# Fitting a Nanobody to a Tryptophan-Bearing Surface: A Worked Example

The most distinctive feature of this site was a tryptophan, a broad aromatic side chain available to a binding partner. It belonged to a DUF5666 domain-containing protein from the unclassified candidate division NC10, and the sequence used may be only one domain of that protein. The binder was a nanobody, a single antibody domain that meets its target mainly through three loops, CDR1 to CDR3.

Target sequence: MQTSRQVMGMVTSVDLEAGHVRVKEDDASFCTLCCGGETHIFGEEEPLVLGGLQPGDYVRSECVTAEDGRLVASKIVLLRPAWRILESPEM

Starting nanobody sequence: QVQLVESGGGLVQPGGSLRLSCAASGFTISYSYLNWYRQVPGQGLEWVTSILYNGRRHYADSVKGRFTVSRDNPKSTVSLQMNSLKPEDTGVYYCMALRFGDDMTYHWGQGTQVTVSS

Co-folded model of the target and the binder:
Amino acid sequence: MQTSRQVMGMVTSVDLEAGHVRVKEDDASFCTLCCGGETHIFGEEEPLVLGGLQPGDYVRSECVTAEDGRLVASKIVLLRPAWRILESPEM
Amino acid sequence: QVQLVESGGGLVQPGGSLRLSCAASGFTISYSYLNWYRQVPGQGLEWVTSILYNGRRHYADSVKGRFTVSRDNPKSTVSLQMNSLKPEDTGVYYCMALRFGDDMTYHWGQGTQVTVSS
């Protein structure tokens, strides 16, 4: 049974070859988003390709759990680009 | 041991220029976001500029057009060219290296004083 799930958190790595985006959720758990040609990625002003995401980006993704247990992302929305974190560093 | 060391600070008159340098040791800066911050006495830490590991640069509005950040990965340095300096640019300038991963890793320098005064 496929179930839908929203993932929200900070990107920790992007593997362009595998099409994987690793996300640290707000509760400090990790998940991997499997992305493909059907995945729509929305930047601040315009759509992005997968290579436009980078570690530190804060995102929201709509996913379904495939029968093999993978999270397959249909949509990723860039909520806060990584460089904006740098304006207010944790001290 | 991981270390960032700033240099190039000093006293300069308004309108002058300074070039700050930050030397990194004990880690590779190739996968780090490299950053400059400044602290004005009695105020909090202010972000000045960042250069991302893909080379993209971002600047605070107060320094755009006057400051230029650069990185030299083979020499493990990041630099800040400061032109048209103003008294409000006075402060202690810190470099910071940030690497994302499963844990975020911050490395801070000890700071270099910049004073813009006649």

Residues are numbered sequentially along each chain, not by an antibody scheme. All structures and outcomes here were computed from models, and none has been tested at the bench.

The tryptophan was the target's Trp83. In the starting model, the binder's His58 packed against it. Nearby, the binder's Tyr33 reached the target's Gln54, Pro55, Ala82 and Leu86. From CDR3, Phe100 lay against Met10, Pro55, Gly56 and Ile85, while Asp102 formed a salt bridge with Arg22. Framework residues, including Tyr37 and Trp108, covered Leu86 and the tail from Pro89 to Met91.

Each candidate below was built on the template, meaning the best design so far.

## 1. p.His58Arg

Position 58 is in CDR2, where the template's histidine packed on the target's Trp83. The edit put a longer, positively charged side chain there. The candidate ranked higher and became the template. Arg58 kept the contact with Trp83 and added a salt bridge to the target's Glu87. That pairing of opposite charges probably contributed.

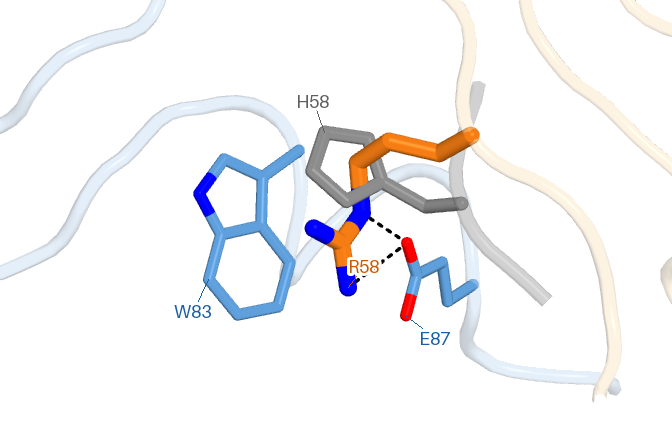
Close-up of p.His58Arg, with the old side chain gray, the new one orange, and the target's Trp83 and Glu87 blue. In every panel, a dashed line is a polar contact in that particular model; a bond that most other predictions lack is treated as absent in the text.

## 2. p.Tyr106Phe

Tyr106, in CDR3, packed on the target's Met91. This edit removed only its hydroxyl group. Predicted affinity was about the same, and the template stayed in place. Phe106 still packed on Met91, which suggests that the aromatic ring, not the hydroxyl, supplied the useful contact.

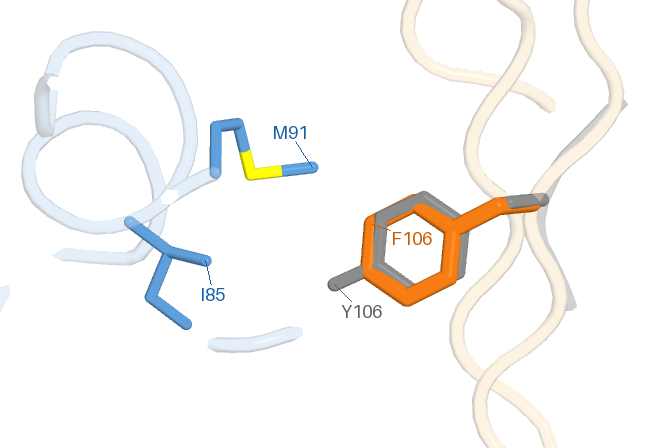
Close-up of p.Tyr106Phe with the target's Ile85 and Met91.

## 3. p.Leu52Lys

In CDR2, Leu52 packed on the target's Trp83. Lysine replaced this nonpolar side chain with a charged one. The candidate came out far behind in the prediction, so the template was unchanged. The model offered no placement reliable enough for reading new contacts. A likely reason is that a charged group was a poor substitute for leucine's nonpolar surface.

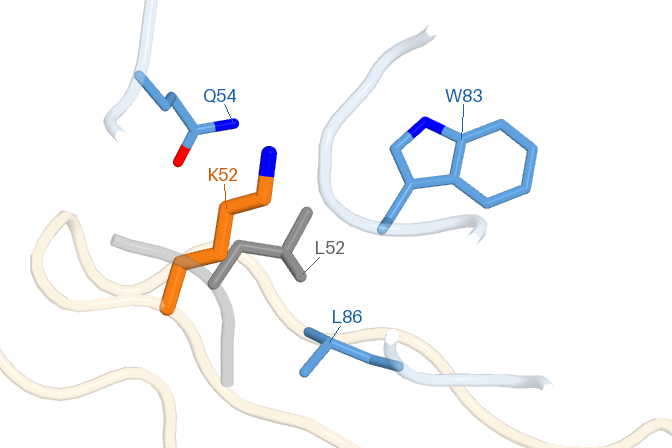
Close-up of p.Leu52Lys, laid onto the earlier design's pose, with the target's Gln54, Trp83 and Leu86.

## 4. p.Leu98Gly with p.Phe100Tyr

Both edits fell in CDR3. Leu98 packed on the target's Leu86, and Phe100 packed on Met10, Pro55, Gly56 and Ile85. The first edit removed a side chain; the second added a hydroxyl to a ring. Together they were predicted to destabilize the complex severely, and the template was kept. No trustworthy pose emerged. Lost nonpolar bulk at position 98 and added polarity at position 100 are both plausible causes, but the pair cannot separate them.

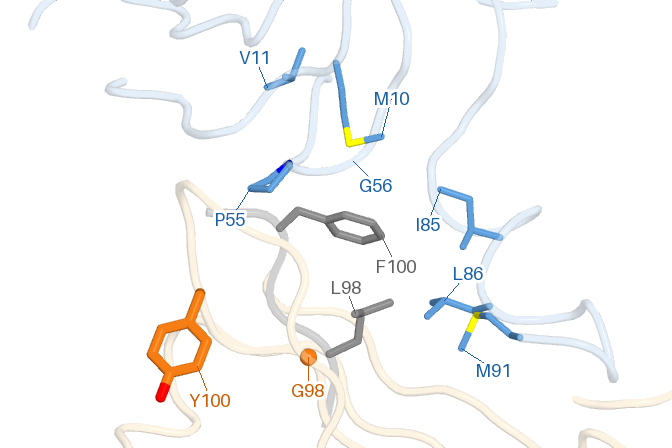
Close-up of p.Leu98Gly and p.Phe100Tyr, laid onto the earlier design's pose, with the target's Met10, Val11, Pro55, Gly56, Ile85, Leu86 and Met91.

## 5. p.Tyr33His with p.Tyr53Ile

Tyr33, in CDR1, hydrogen-bonded to the backbone of the target's Pro55 and packed on Ala82 and Leu86. Tyr53, in CDR2, packed on Gln54 and Pro55, and its backbone hydrogen-bonded to Gln54. Both tyrosines gave way to smaller side chains.

The modelled interface improved greatly, and the double edit became the template. His33 kept the Pro55 bond and the Leu86 contact, while Ile53 kept Pro55. Elsewhere, Ser50 now packed on Trp83, and Asp103 formed a salt bridge with the target's Lys24, although Phe100 lost Met10 and Ile85. The smaller side chains may have let the surfaces settle together better, but the credit could not be divided between them.

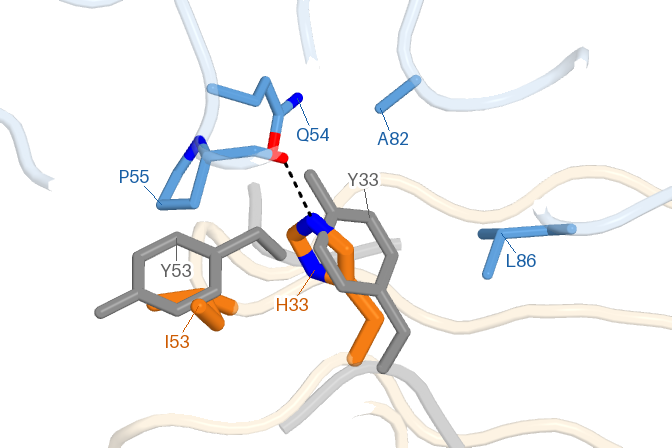
Close-up of p.Tyr33His and p.Tyr53Ile with the target's Gln54, Pro55, Ala82 and Leu86.

## 6. p.Asp102Glu with p.Tyr106Phe

Asp102 held its salt bridge with the target's Arg22. Tyr106 now packed on Pro89 and Glu90 and hydrogen-bonded to the backbone of Glu90. The edits lengthened the acid and again removed the hydroxyl. The candidate ranked level with the template, which was retained. Glu102 lost the Arg22 salt bridge, but its backbone hydrogen-bonded to Lys24. Phe106 lost its hydrogen bond, kept both packing contacts and added Ile85. These gains and losses may have balanced.

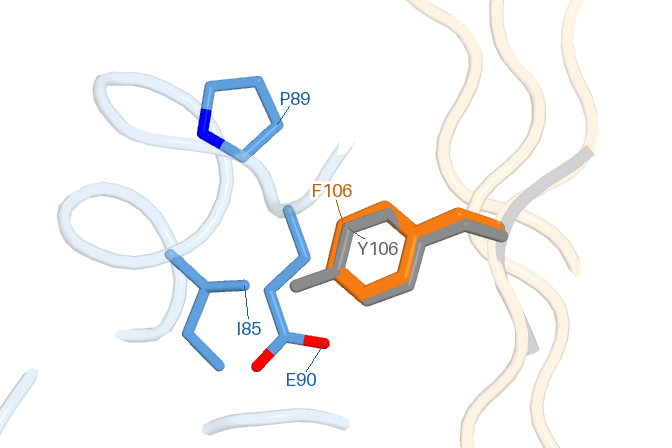
Close-up of p.Tyr106Phe with the target's Ile85, Pro89 and Glu90.

## 7. p.Met104Pro

Met104, in CDR3, packed on the target's Met10 and Ile85. Proline offered a smaller side chain. Predicted affinity was lower, and the template stood. Pro104 still met Met10 but no longer Ile85, and Ser50 lost Trp83. The reduced nonpolar reach at position 104 may explain part of the drop.

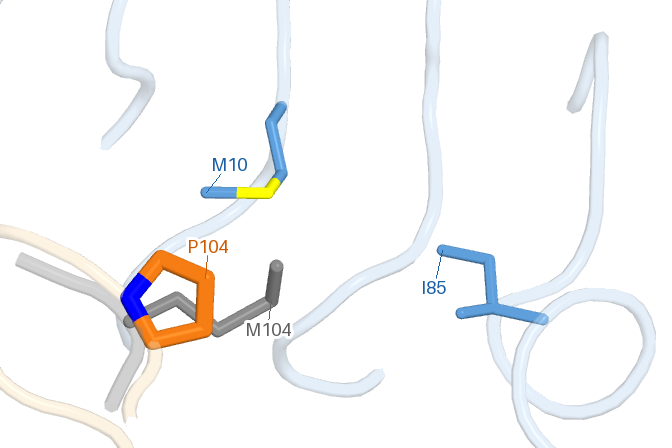
Close-up of p.Met104Pro with the target's Met10 and Ile85.

## 8. p.Ser50Glu with p.Tyr106Glu

Ser50, in CDR2, packed on the target's Trp83, while Tyr106 packed on Pro89 and Glu90 and bonded to the backbone of Glu90. Both became glutamate. The modelled interface deteriorated sharply, leaving the template as it was. No dependable pose was available. At position 106, a negative charge near the target's Glu90 may have been repelled, but the separate effect of each edit remained unknown.

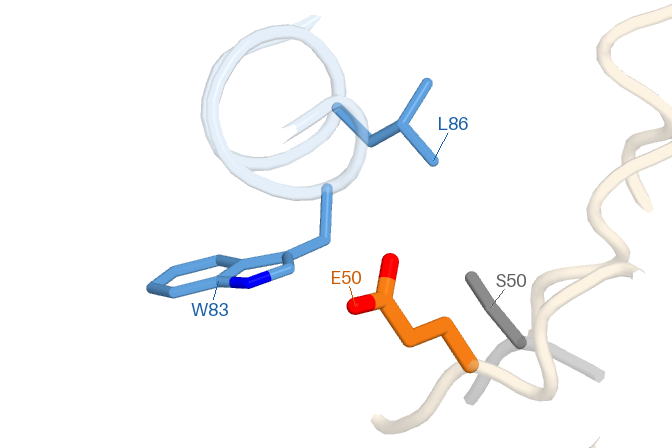
Close-up of p.Ser50Glu with the target's Trp83 and Leu86.

## 9. p.His33Tyr

This edit restored the starting residue at position 33 while leaving Ile53 in place. The template's His33 bonded to the backbone of Pro55 and packed on Leu86. The candidate ranked lower, so histidine was kept. Tyr33 actually gained contacts with Gln54 and Ala82, but Ser50 and Leu52 lost Trp83, and Trp47 lost Glu87. The bulkier tyrosine may have disturbed these neighbors.

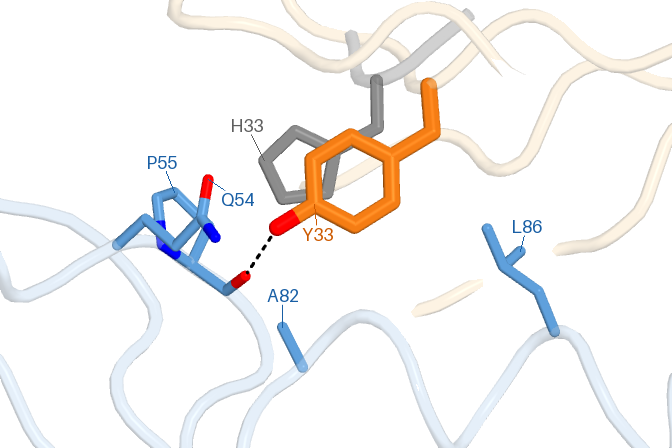
Close-up of p.His33Tyr with the target's Gln54, Pro55, Ala82 and Leu86.

## 10. p.Asn54Asp with p.Tyr106Thr

Asn54, in CDR2, hydrogen-bonded to the target's Gln54; Tyr106 had its usual contacts with Pro89 and Glu90. One edit introduced a negative charge, and the other removed an aromatic ring. The pair came out far behind in the prediction, and the template was retained. Asp54 preserved its hydrogen bond, whereas Thr106 made no steady contact. Asp102 also lost Arg22. The missing ring was a likely contributor, though not an isolated one.

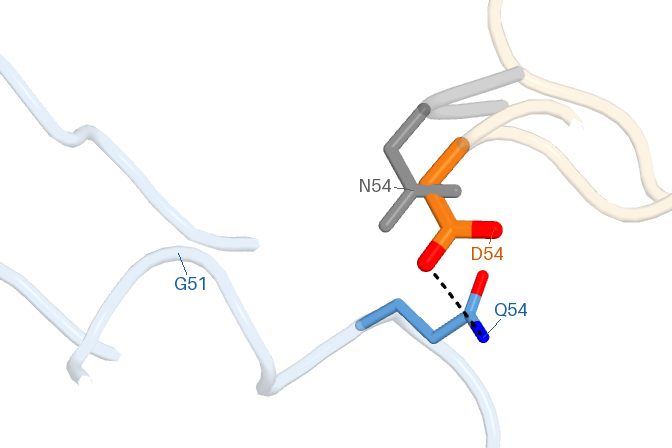
Close-up of p.Asn54Asp with the target's Gly51 and Gln54.

## 11. p.Arg58Glu with p.Asp103Asn

Arg58 packed on Trp83 and paired with Glu87, while Asp103 formed a salt bridge with Lys24. The edits reversed the first charge and neutralized the second. This candidate was predicted to destabilize the complex, and the template was unchanged. Glu58 still packed on Trp83, and Asn103 kept a hydrogen bond to Lys24, but both salt bridges were gone. Weaker charge pairing would fit the result, without showing which edit mattered more.

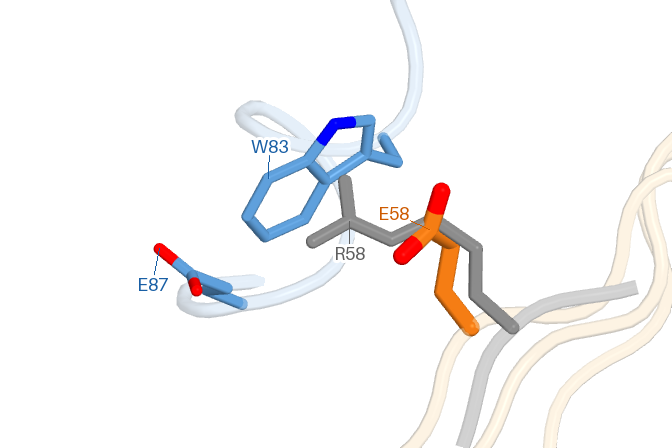
Close-up of p.Arg58Glu with the target's Trp83 and Glu87.

## 12. p.Ile53Tyr with p.Arg58His

Both edits restored starting residues in CDR2. Ile53 packed on Pro55; Arg58 packed on Trp83 and paired with Glu87. The candidate ranked far lower, and the template remained. Tyr53 touched both Gln54 and Pro55, while His58 kept only Trp83. Losing the Glu87 salt bridge may have contributed, but the extra tyrosine contact did not rescue the prediction.

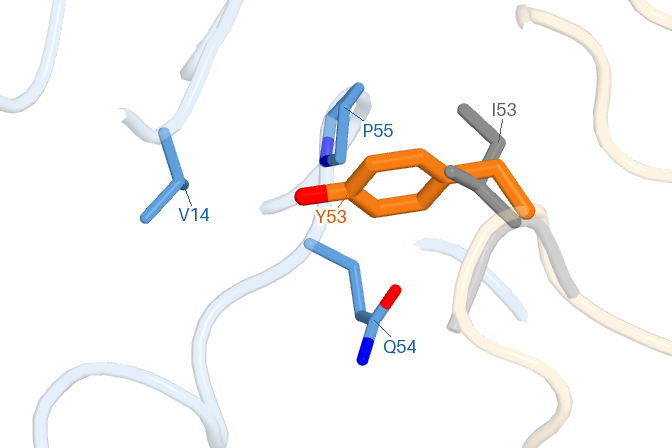
Close-up of p.Ile53Tyr with the target's Val14, Gln54 and Pro55.

## 13. p.Arg99Thr

Arg99, in CDR3, had no steady contact with the target. Threonine was smaller and uncharged. The candidate came out ahead in the prediction and became the template. Thr99 made no steady contact either, so the interface contacts did not explain the gain.

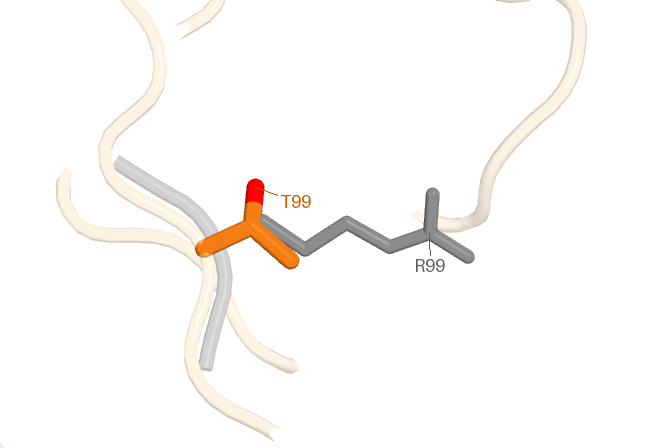
Close-up of p.Arg99Thr, with no target residue close enough to be drawn.

## 14. p.Phe100Leu

In the current template, Phe100 packed on the target's Pro55 and Gly56. Leucine stayed nonpolar but lacked the aromatic ring. Predicted affinity was much lower, and phenylalanine was retained. Leu100 kept Pro55 and lost Gly56, while Ser50 lost Trp83. The ring's broader surface probably mattered here.

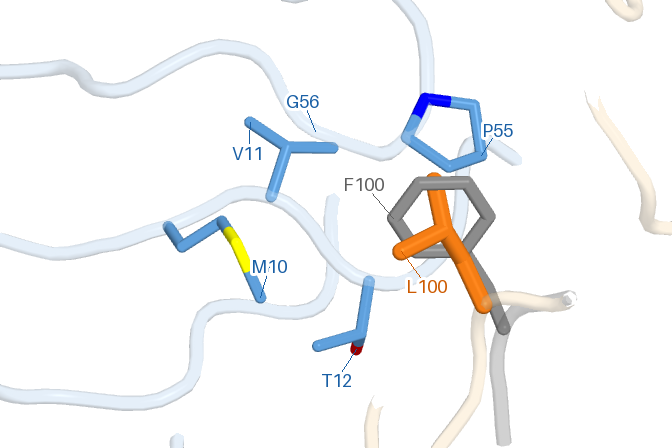
Close-up of p.Phe100Leu with the target's Met10, Val11, Thr12, Pro55 and Gly56.

## 15. p.Met104Pro

The proline edit appeared again, now beside Thr99. Met104 packed on the target's Met10. The modelled interface deteriorated greatly, and the template held. Pro104 still packed on Met10, and Phe100 gained that contact too, but Ser50 and Leu52 lost Trp83, and Asp102 lost its backbone bond to Lys24. Proline's smaller side chain may have supported the surroundings less well.

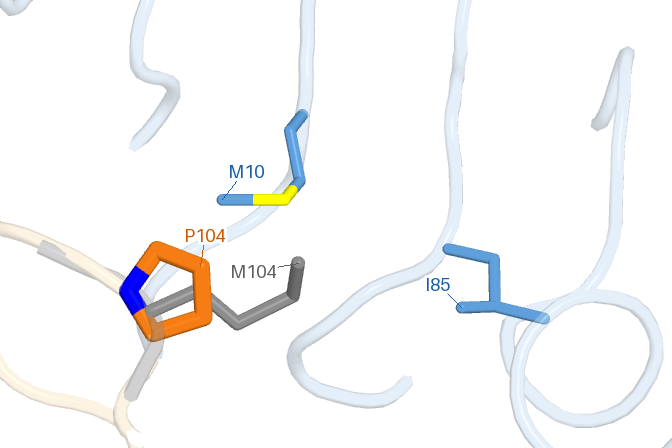
Close-up of p.Met104Pro with the target's Met10 and Ile85.

## 16. p.Gly101Ser

Gly101, in CDR3, only grazed the target's Thr12 and Arg22. Serine added a small polar side chain. The candidate ranked lower, so glycine stayed. Ser101 had no steady contact, and neighboring Asp102 lost both its Arg22 salt bridge and its backbone hydrogen bond to Lys24. The added bulk may have disturbed that neighbor.

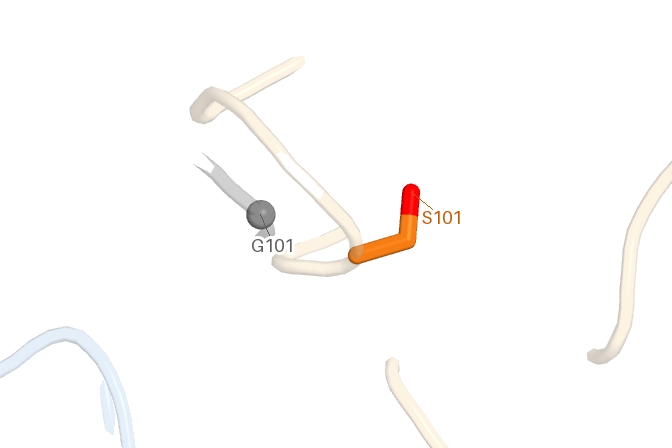
Close-up of p.Gly101Ser, with no target residue close enough to be drawn.

## 17. p.Arg57Ser

Arg57, in CDR2, made slight contact with the target's Trp83. The edit substituted a shorter, neutral side chain. The prediction barely distinguished the two designs, and the template was kept. Ser57 touched Trp83 just as lightly, although Trp108 lost a hydrogen bond to the backbone of Glu90. Arginine's charge apparently contributed little here.

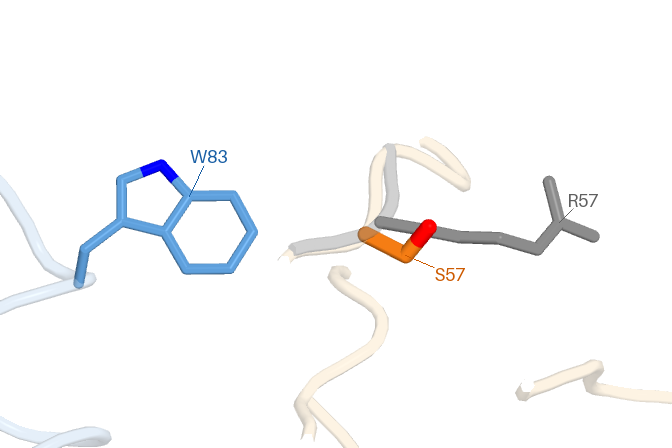
Close-up of p.Arg57Ser with the target's Trp83.

## 18. p.Arg56Phe with p.Asp102Met

Arg56, in CDR2, lightly touched Trp83. Asp102 paired with Arg22, and its backbone bonded to Lys24. The edits replaced both charged side chains with nonpolar ones. The pair was predicted to destabilize the complex, and the template was retained. Phe56 brushed Gln54, and Met102 brushed Phe30; both Asp102 interactions disappeared. Methionine could not replace the acid's charge pairing, a likely but not isolated cause.

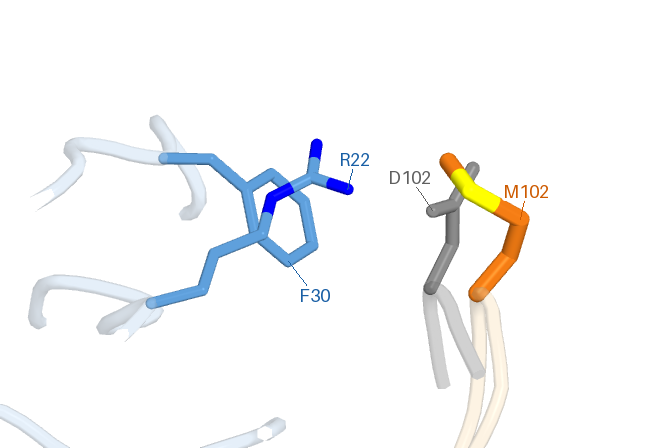
Close-up of p.Asp102Met with the target's Arg22 and Phe30.

## The resulting design

The best design was therefore the template from candidate 13, carrying p.Tyr33His, p.Tyr53Ile, p.His58Arg and p.Arg99Thr. It ranked far higher than the starting nanobody, with a confidently modelled interface.

Best design sequence: QVQLVESGGGLVQPGGSLRLSCAASGFTISYSHLNWYRQVPGQGLEWVTSILINGRRRYADSVKGRFTVSRDNPKSTVSLQMNSLKPEDTGVYYCMALTFGDDMTYHWGQGTQVTVSS

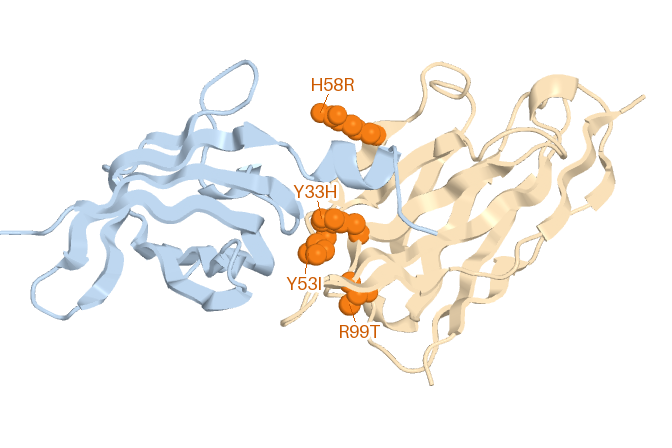
The whole final complex, with the target pale blue, the binder pale orange, and the side chains that differ from the start shown as orange spheres.

## What this target wanted from a binder

Around Trp83 and Glu87, the predictions favored arginine at binder position 58, which could pack on the ring and pair with the acid. They also favored nonpolar Leu52 over lysine. Small, neutral Ser50 suited the same area, although glutamate there was tried only alongside another edit.

Near Pro55 and Leu86, His33 was preferred to tyrosine even when tested alone. Ile53 belonged to the favored combination, but its own contribution was never isolated. Phe100 was best left alone: leucine fared far worse, as did tyrosine when paired with the loss of Leu98.

Facing Arg22 and Lys24, acids at positions 102 and 103 offered matching charge. Glutamate was tolerated at 102 in a paired edit, while the neutral replacements at both positions ranked lower, also in pairs. Gly101 was better left without a side chain.

Toward Met10 and the tail, the predictions favored Met104 over proline and an aromatic residue at 106, where the hydroxyl was dispensable. Glutamate and threonine at 106 accompanied large drops, but never alone. Finally, Thr99 was a reminder that an edit can improve a prediction without touching the target, and that contact lists alone do not settle a design's rank.